Q: An arginine sits in a loop at this target's binding site, amid strands rich in glycine and valine. The target is a DUF6406 domain-containing protein from a Streptomyces species: MAFEEVRVNRGVVARARNGRIGGKGSTKATADRPARVQLALIPKDGDTREVVLGEGDTFELGGDTYQVAEIKHHSTWTVTLRLVQ

The starting design is an 83-residue minibinder: SNYYYEELIGMTILPLDKKYNLLVFRDEIEDDNGKLLYLYAVYKILKSVPPIEYAKYAKLLIEDVPIEEAKAKAKEYGAELNQ

Here is the predicted structure of the unmutated complex.
Amino acid sequence: MAFEEVRVNRGVVARARNGRIGGKGSTKATADRPARVQLALIPKDGDTREVVLGEGDTFELGGDTYQVAEIKHHSTWTVTLRLVQ
Amino acid sequence: SNYYYEELIGMTILPLDKKYNLLVFRDEIEDDNGKLLYLYAVYKILKSVPPIEYAKYAKLLIEDVPIEEAKAKAKEYGAELNQ
């Protein structure tokens, strides 16, 4: 299965190629600040860590680099992460 | 695979009746000042809907509220949130 795009919905820990990614929370965009999401990054080996990200931000998980492509707030929030290699 | 550990994802499922549950989410996120923010959302959902489909079928009842308002909303639906 290709892992080029990972969707993280509220209440779901998503599977990625080299670990798992859970959504801890998200805030909506305001006039002064874009939407943000706090993710739990769960590598296959090693400690879980947390990051706060906006659209366009990148992070690493297990040697893979992802970019936050979209944070949607529609009824509930979802985050689309795109592999950047 | 889905992963529903409450210590990583603040989701609580409260039974309402034979057909429905309430879903209570506690979002945890740092604000711009580094202060940890806890905000709640409460949804109504059919028991038959799997968690992967919650985003599509969950009905929002209240969102972006502190715990006391989430408790009050649950109580309006006959459920008790024990957090």
């Amino acid at each position: 299965m290709a892992f080029e795009e990972v969707r993280v919905n509220r209440g779901v820990v998503a599977r990625a190629r080299n670990g798992r990614i859970g959504g801890k929370g998200s805030t909506k965009a305001t006039a002064d600040r874009p939407a943000r999401v706090q993710l739990a990054l769960i590598p296959k080996d090693g400690d879980t860590r947390e990051v706060v990200l906006g659209e366009g931000d990148t992070f690493e998980l297990g040697g893979d680099t992802y970019q936050v492509a979209e944070i949607k707030h529609h009824s509930t929030w979802t985050v689309t992460l795109r592999l950047v290699q | 695979s889905n992963y529903y550990y409450e210590e990583l994802i603040g989701m609580t499922i409260l039974p309402l009746d034979k057909k429905y549950n309430l879903l209570v989410f506690r979002d945890e996120i740092e604000d711009d000042n580094g202060k940890l923010l806890y905000l709640y959302a409460v949804y109504k959902i059919l028991k038959s809907v799997p968690p992967i489909e919650y985003a599509k079928y969950a009905k929002l009842l209240i969102e972006d509220v502190p715990i006391e308002e989430a408790k009050a909303k649950a109580k309006e639906y006959g459920a008790e949130l024990n957090q």

How does it meet that arginine?

A: Binder D27 forms a salt bridge with it, at target position R10, while binder Y43 hydrogen-bonds to it and F25 rests against it. All structures and effects here come from computational prediction, without measurement. Each mutant is compared with the parent, the best binder so far.

Q: What does N2→Y do?

A: Predicted binding is unchanged. Near the binder's N-terminus, neither side chain holds a lasting contact with the target, so the mutant is set aside.

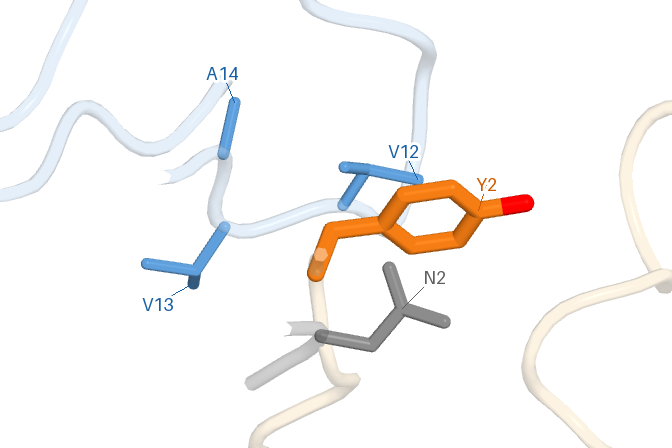
N2→Y near target V12, V13 and A14, with the old side chain gray, the new one orange and target residues blue. Here and below, any dashes link polar atoms that lie close in one sampled model; the text counts only contacts that most of the models share.

Q: And D27→V + E30→H, both in the binder's third strand?

A: Computed binding goes down sharply, and the complex cannot be modelled reliably. Besides pairing with target R10, D27 hydrogen-bonds to target W77 and the S26 backbone, which a valine side chain cannot do. E30's backbone bonds to target Q38. Either change could contribute.

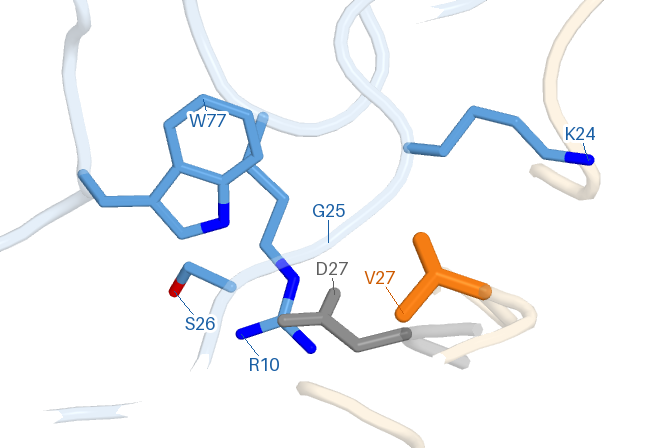
D27→V among target R10, S26 and W77.

Q: What about I9→V + D27→F + E63→S?

A: A large predicted loss, with the binder's placement uncertain. Valine shortens a loop residue lying on target G11, V12 and V13, phenylalanine removes D27's charge, and serine cannot keep E63's salt bridge to target K28. Their effects cannot be separated.

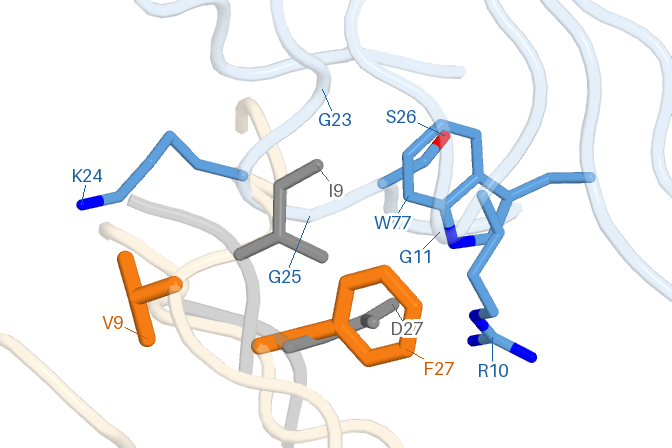
D27→F and I9→V near target R10, G11 and W77, with the mutant laid onto the parent's pose.

Q: How does D27→F + E30→K + E63→W fare?

A: It ranks far lower and has no dependable pose. Aromatic rings replace the acids that pair with target R10 and K28, and position 30 turns positive. Every mutant so far lacking D27 fares badly, which suggests its polar network matters, though other changes always accompany it.

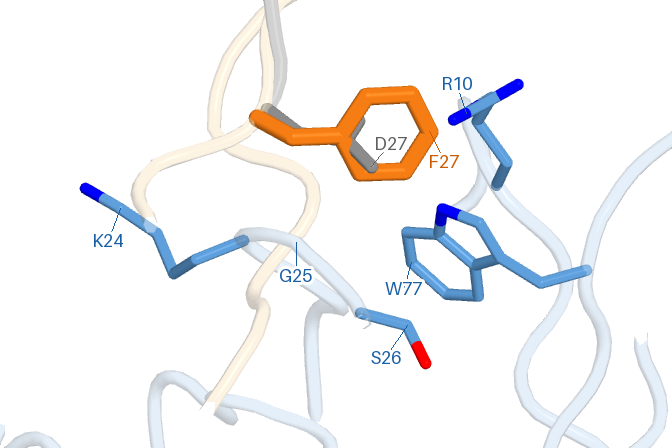
D27→F beside target R10 and W77, with the mutant superposed on the parent's pose.

Q: What happens with Y4→P + Y43→L + E63→L?

A: Predicted binding is greatly reduced, and no clear arrangement emerges. Y43, in the fourth strand, hydrogen-bonds to target R10, T76 and the S75 backbone, and leucine has no polar group to do so. The acid facing target K28 also goes. Y4 has no firm target contact, but proline could distort its strand.

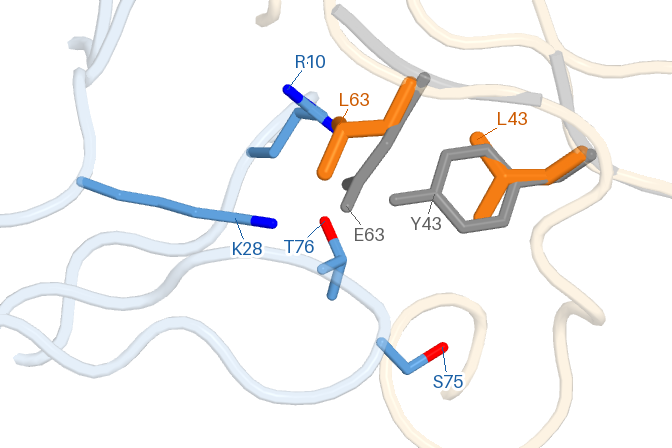
Y43→L and E63→L near target R10, K28, S75 and T76, with the mutant placed on the parent's pose.

Q: And the loop change L8→T?

A: Computed binding goes up substantially, making this the new parent. Leucine only grazes target K24, A40, I42 and T48; threonine just brushes target G11 and V12. Meanwhile, binder Y4 settles on target R15, and Y5 meets target A14 and the R7 backbone, although binder I29 leaves target R36, V37 and Q38. The smaller, polar residue may let the N-terminal segment seat better.

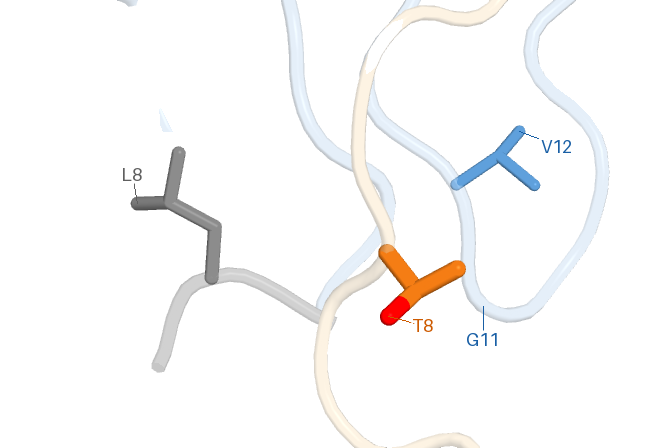
L8→T by target G11 and V12, with the old binder laid onto the new pose.

Q: What does I9→L do next door?

A: It ranks about level and is not kept. Leucine retains the backbone hydrogen bond to target G11 and the packing on V13 and K24, trading side-chain packing on G11 and V12 for G22. Either hydrophobic shape seems to fit.

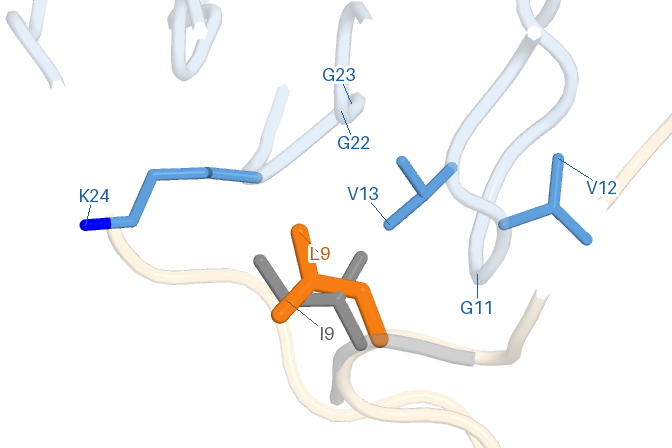
I9→L against target V13, G22 and K24.

Q: And I9→L + A55→P?

A: A predicted gain, and both changes carry forward. L9 sits as it does alone. In the binder's helix, P55 keeps alanine's backbone hydrogen bond to target S75 and adds packing on target N9, while binder Y5 loses some contacts. Since I9→L alone is neutral, the proline probably supplies the gain, by itself or together with leucine.

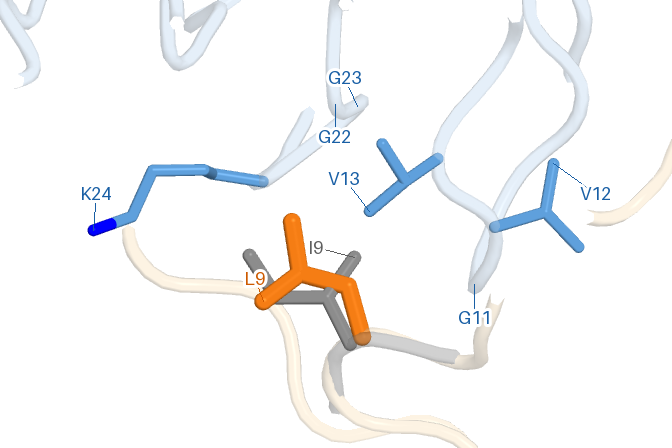
I9→L beside target G11, V13, G22 and K24.

Q: What about E6→K + A58→V, both in loops?

A: This mutant is predicted to bind worse. E6 has a salt bridge to target R15, packing on R20 and a backbone bond to V13; lysine keeps none, and its charge may suit those arginines poorly. Position 58 also loses its backbone hydrogen bond to target S75, so the cause is unresolved.

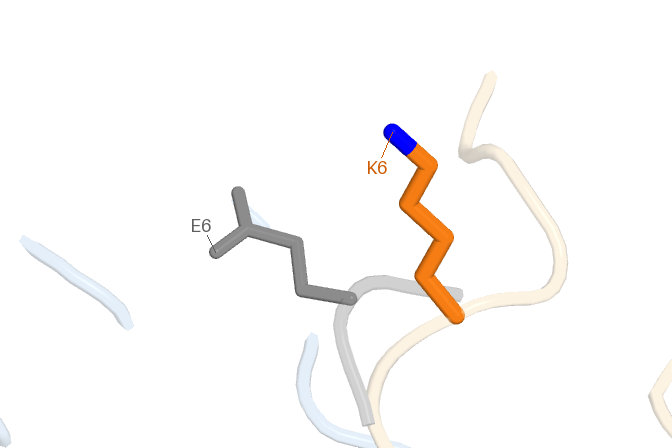
E6→K with the old binder laid onto the new pose and no target residue near enough to draw.

Q: How does E7→D + E28→V + P55→A compare?

A: Computed binding goes down steeply, leaving the pose in doubt. Aspartate shortens the acid reaching target R20. Valine removes E28's salt bridge to target K24, though also a like-charge approach to target E50. Alanine gives up the ring that meets target N9. Any of these could matter.

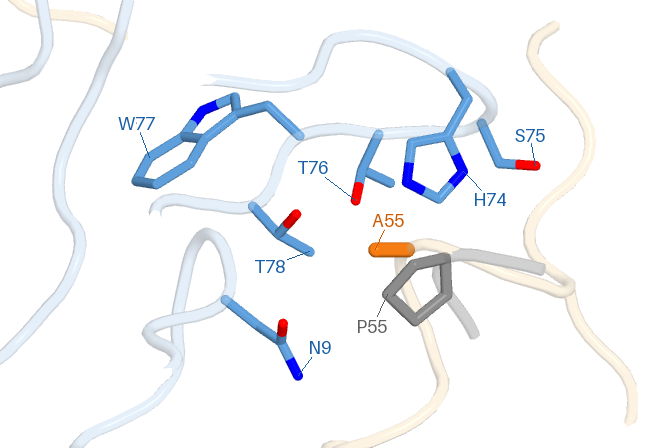
P55→A near target N9, S75 and T76.

Q: And F25→R + D27→Q?

A: A large predicted loss, without a trustworthy complex. F25 covers target R10, G11 and T76. Putting arginine there while neutralizing D27 plausibly turns attraction to target R10 into repulsion.

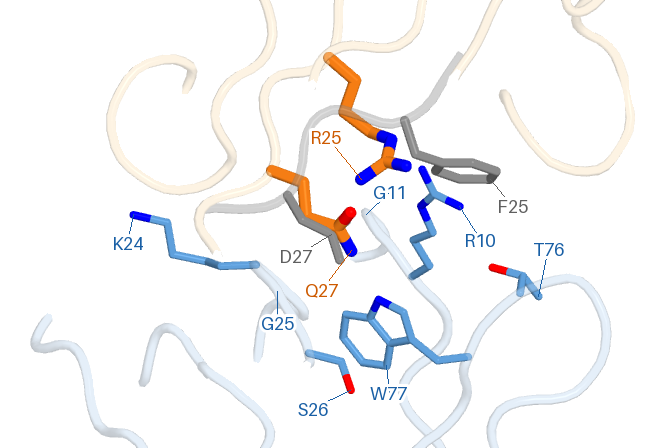
F25→R and D27→Q around target R10, G11 and W77.

Q: What follows from Y3→N + Y5→R + Y54→I?

A: Predicted binding is reduced. In the first strand, Y5 rests on target V12 and Y3 skims target R7; in the helix, Y54 skims target T76. None of the replacements keeps a stable contact. Binder E28 and I29 gain contacts, but apparently too little to offset the lost aromatic surface.

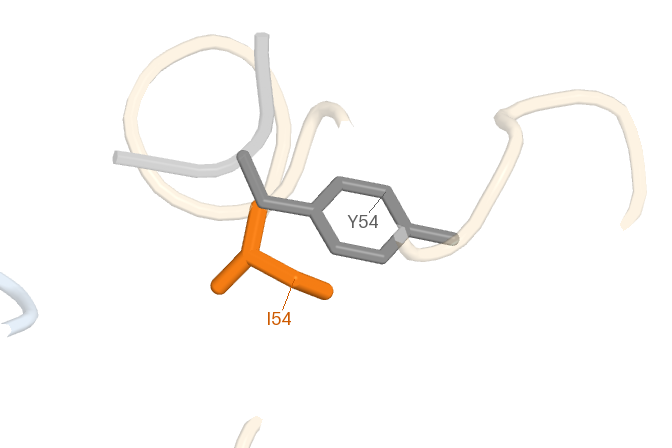
Y54→I, with no target residue close enough to show.

Q: And L36→H + P55→L?

A: It ranks much lower. Position 36, in the fourth strand, loses only a glancing contact with target Q38. L55 loses the packing on target N9 and the backbone bond to S75, and binder D27 lets go of the target S26 backbone. Bulkier leucine may unseat the helix, though histidine could share responsibility.

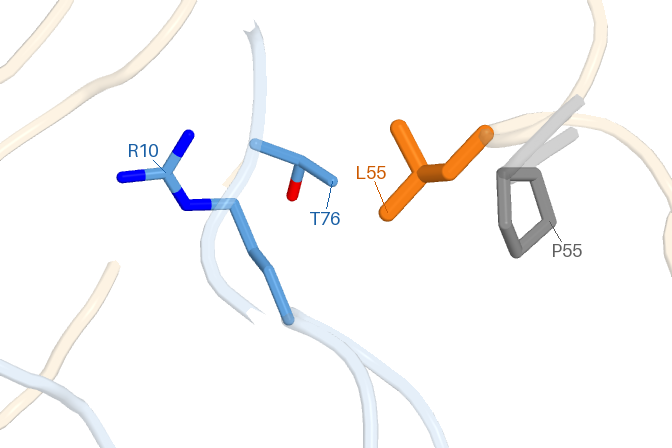
P55→L near target R10 and T76, with the old binder superposed on the new pose.

Q: What about E7→F + F25→I + L36→V?

A: It is predicted to bind far worse, and its position is unresolved. Phenylalanine cannot replace E7's salt bridge to target R20, and isoleucine lacks F25's flat face for target R10 and G11. These seem likelier causes than position 36, at the interface's edge.

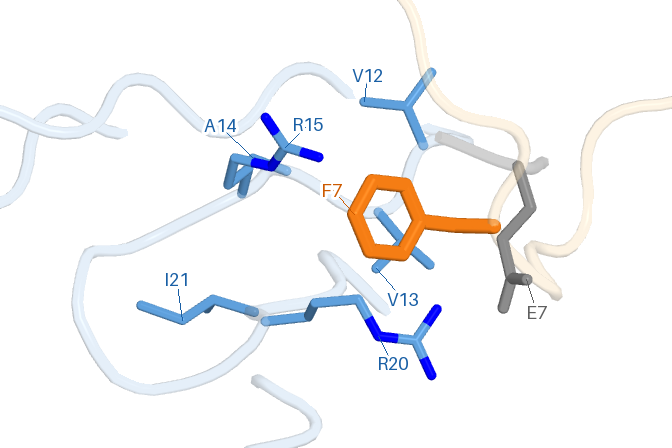
E7→F near target V13, R15 and R20, with the mutant laid onto the parent's pose.

Q: How does E30→R + A41→E do?

A: Computed binding goes down markedly, with no reliable docking. E30 only brushes target Q38 and V52, and A41, in the fourth strand, hardly reaches target R10, so lost contacts explain little. Glutamate might crowd the space around that arginine, or R30 might be repelled by target R36.

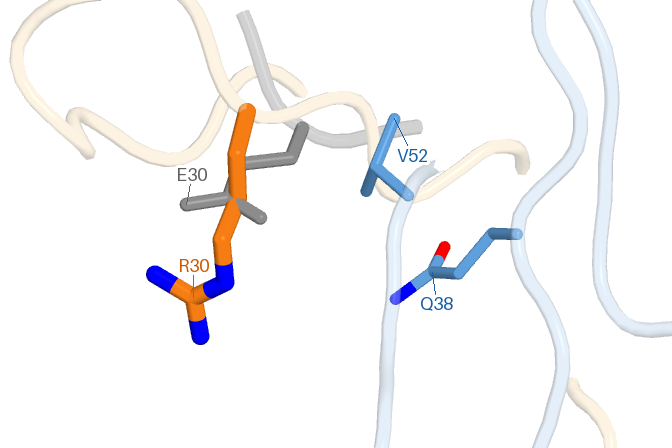
E30→R beside target Q38 and V52.

Q: And E6→I + I29→L + L36→M?

A: Predicted binding is essentially unchanged, and the parent stays. L29 lies on target G25, S26 and T27 as isoleucine does, and M36 still skims target Q38. I6 loses all of E6's contacts, suggesting that the salt bridge to target R15 is dispensable, unless the other changes compensate.

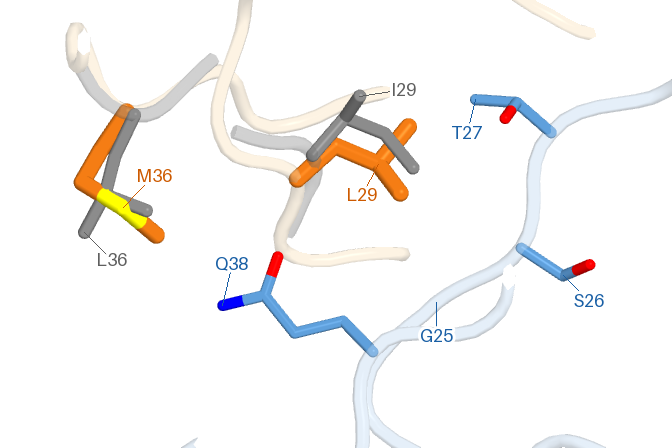
I29→L and L36→M by target G25, S26, T27 and Q38.

Q: What does Y3→L + Y43→S do?

A: It brings a large predicted loss. Position 3 gives up only a faint contact with target R7. Serine at 43 keeps a hydroxyl but seems too short, losing the hydrogen bonds to target R10 and S75 and the packing on T76. With the earlier Y43→L mutant, this suggests that both reach and polarity matter, though neither change is isolated.

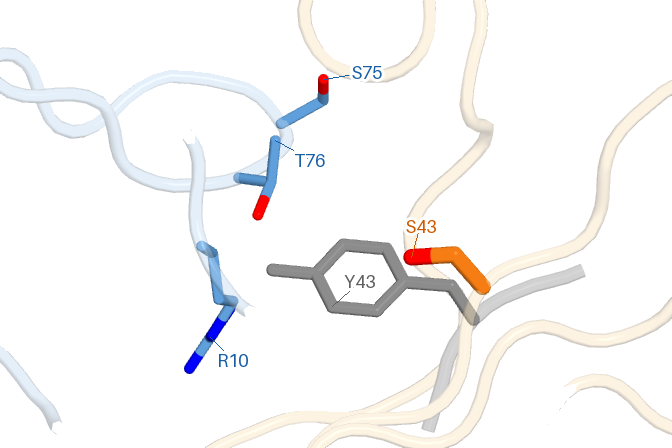
Y43→S facing target R10, S75 and T76.

Q: And M11→V + E30→P + I52→G?

A: Predicted binding is improved, and this becomes the parent. P30 packs against target Q38 and V52, which glutamate only grazes. V11, in the second strand, eases off target G11, while G52 in the helix lightly touches target R7 and N9. Binder N2 gains backbone bonding to target R15, and Y3 settles on target V12 and A14, although L9 and A58 lose backbone bonds. Smaller side chains may allow a closer fit, but the credit cannot be divided.

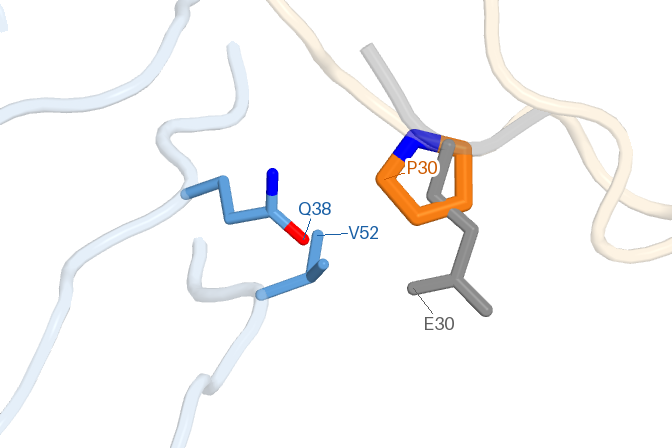
E30→P against target Q38 and V52.

Q: What about Y3→F?

A: It ranks lower. The ring still lies on target V12 and A14, but binder N2 loses its backbone bond to target R15, and binder Y54 and P55 lose packing on target R10 and T78, respectively. New contacts form elsewhere too. The hydroxyl may help position the strand, though its own contacts do not show how.

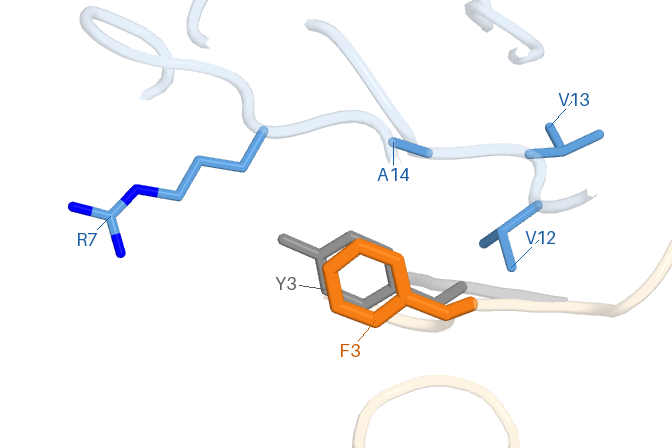
Y3→F beside target R7, V12, V13 and A14.

Q: Which design is best overall?

A: The one carrying L8→T + I9→L + M11→V + E30→P + I52→G + A55→P. It is predicted to bind far better than the start, with a confidently modelled interface. Its sequence is: SNYYYEETLGVTILPLDKKYNLLVFRDEIPDDNGKLLYLYAVYKILKSVPPGEYPKYAKLLIEDVPIEEAKAKAKEYGAELNQ

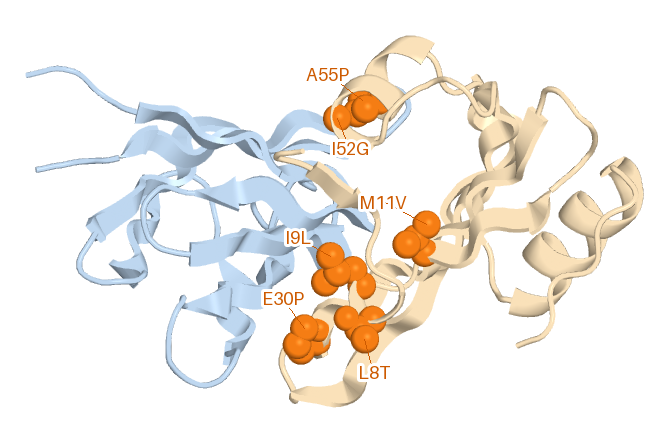
The final complex, with the target pale blue, the binder pale orange and side chains that differ from the start as orange spheres.

Q: What does this target want from a binder?

A: The predictions favor surrounding target R10 with an aspartate at binder position 27, a flat aromatic at 25 and tyrosines at 43 and 54. They favor backbone pairing with the target's G11 to R15 stretch, with tyrosines at 3 and 5 covering V12. Leucine or isoleucine suits 9 and 29, threonine beats leucine at 8, and the best design has prolines at 30 and 55 and small residues at 11 and 52. Its acids at 28, 32 and 63 meet target K24, R36 and K28.

The predictions argue against neutralizing D27, shrinking Y43, removing Y3's hydroxyl, replacing P55 or placing positive charge beside the target's arginines. Only the Y3 warning rests on an isolated change; the others are inferred from mutants carrying several.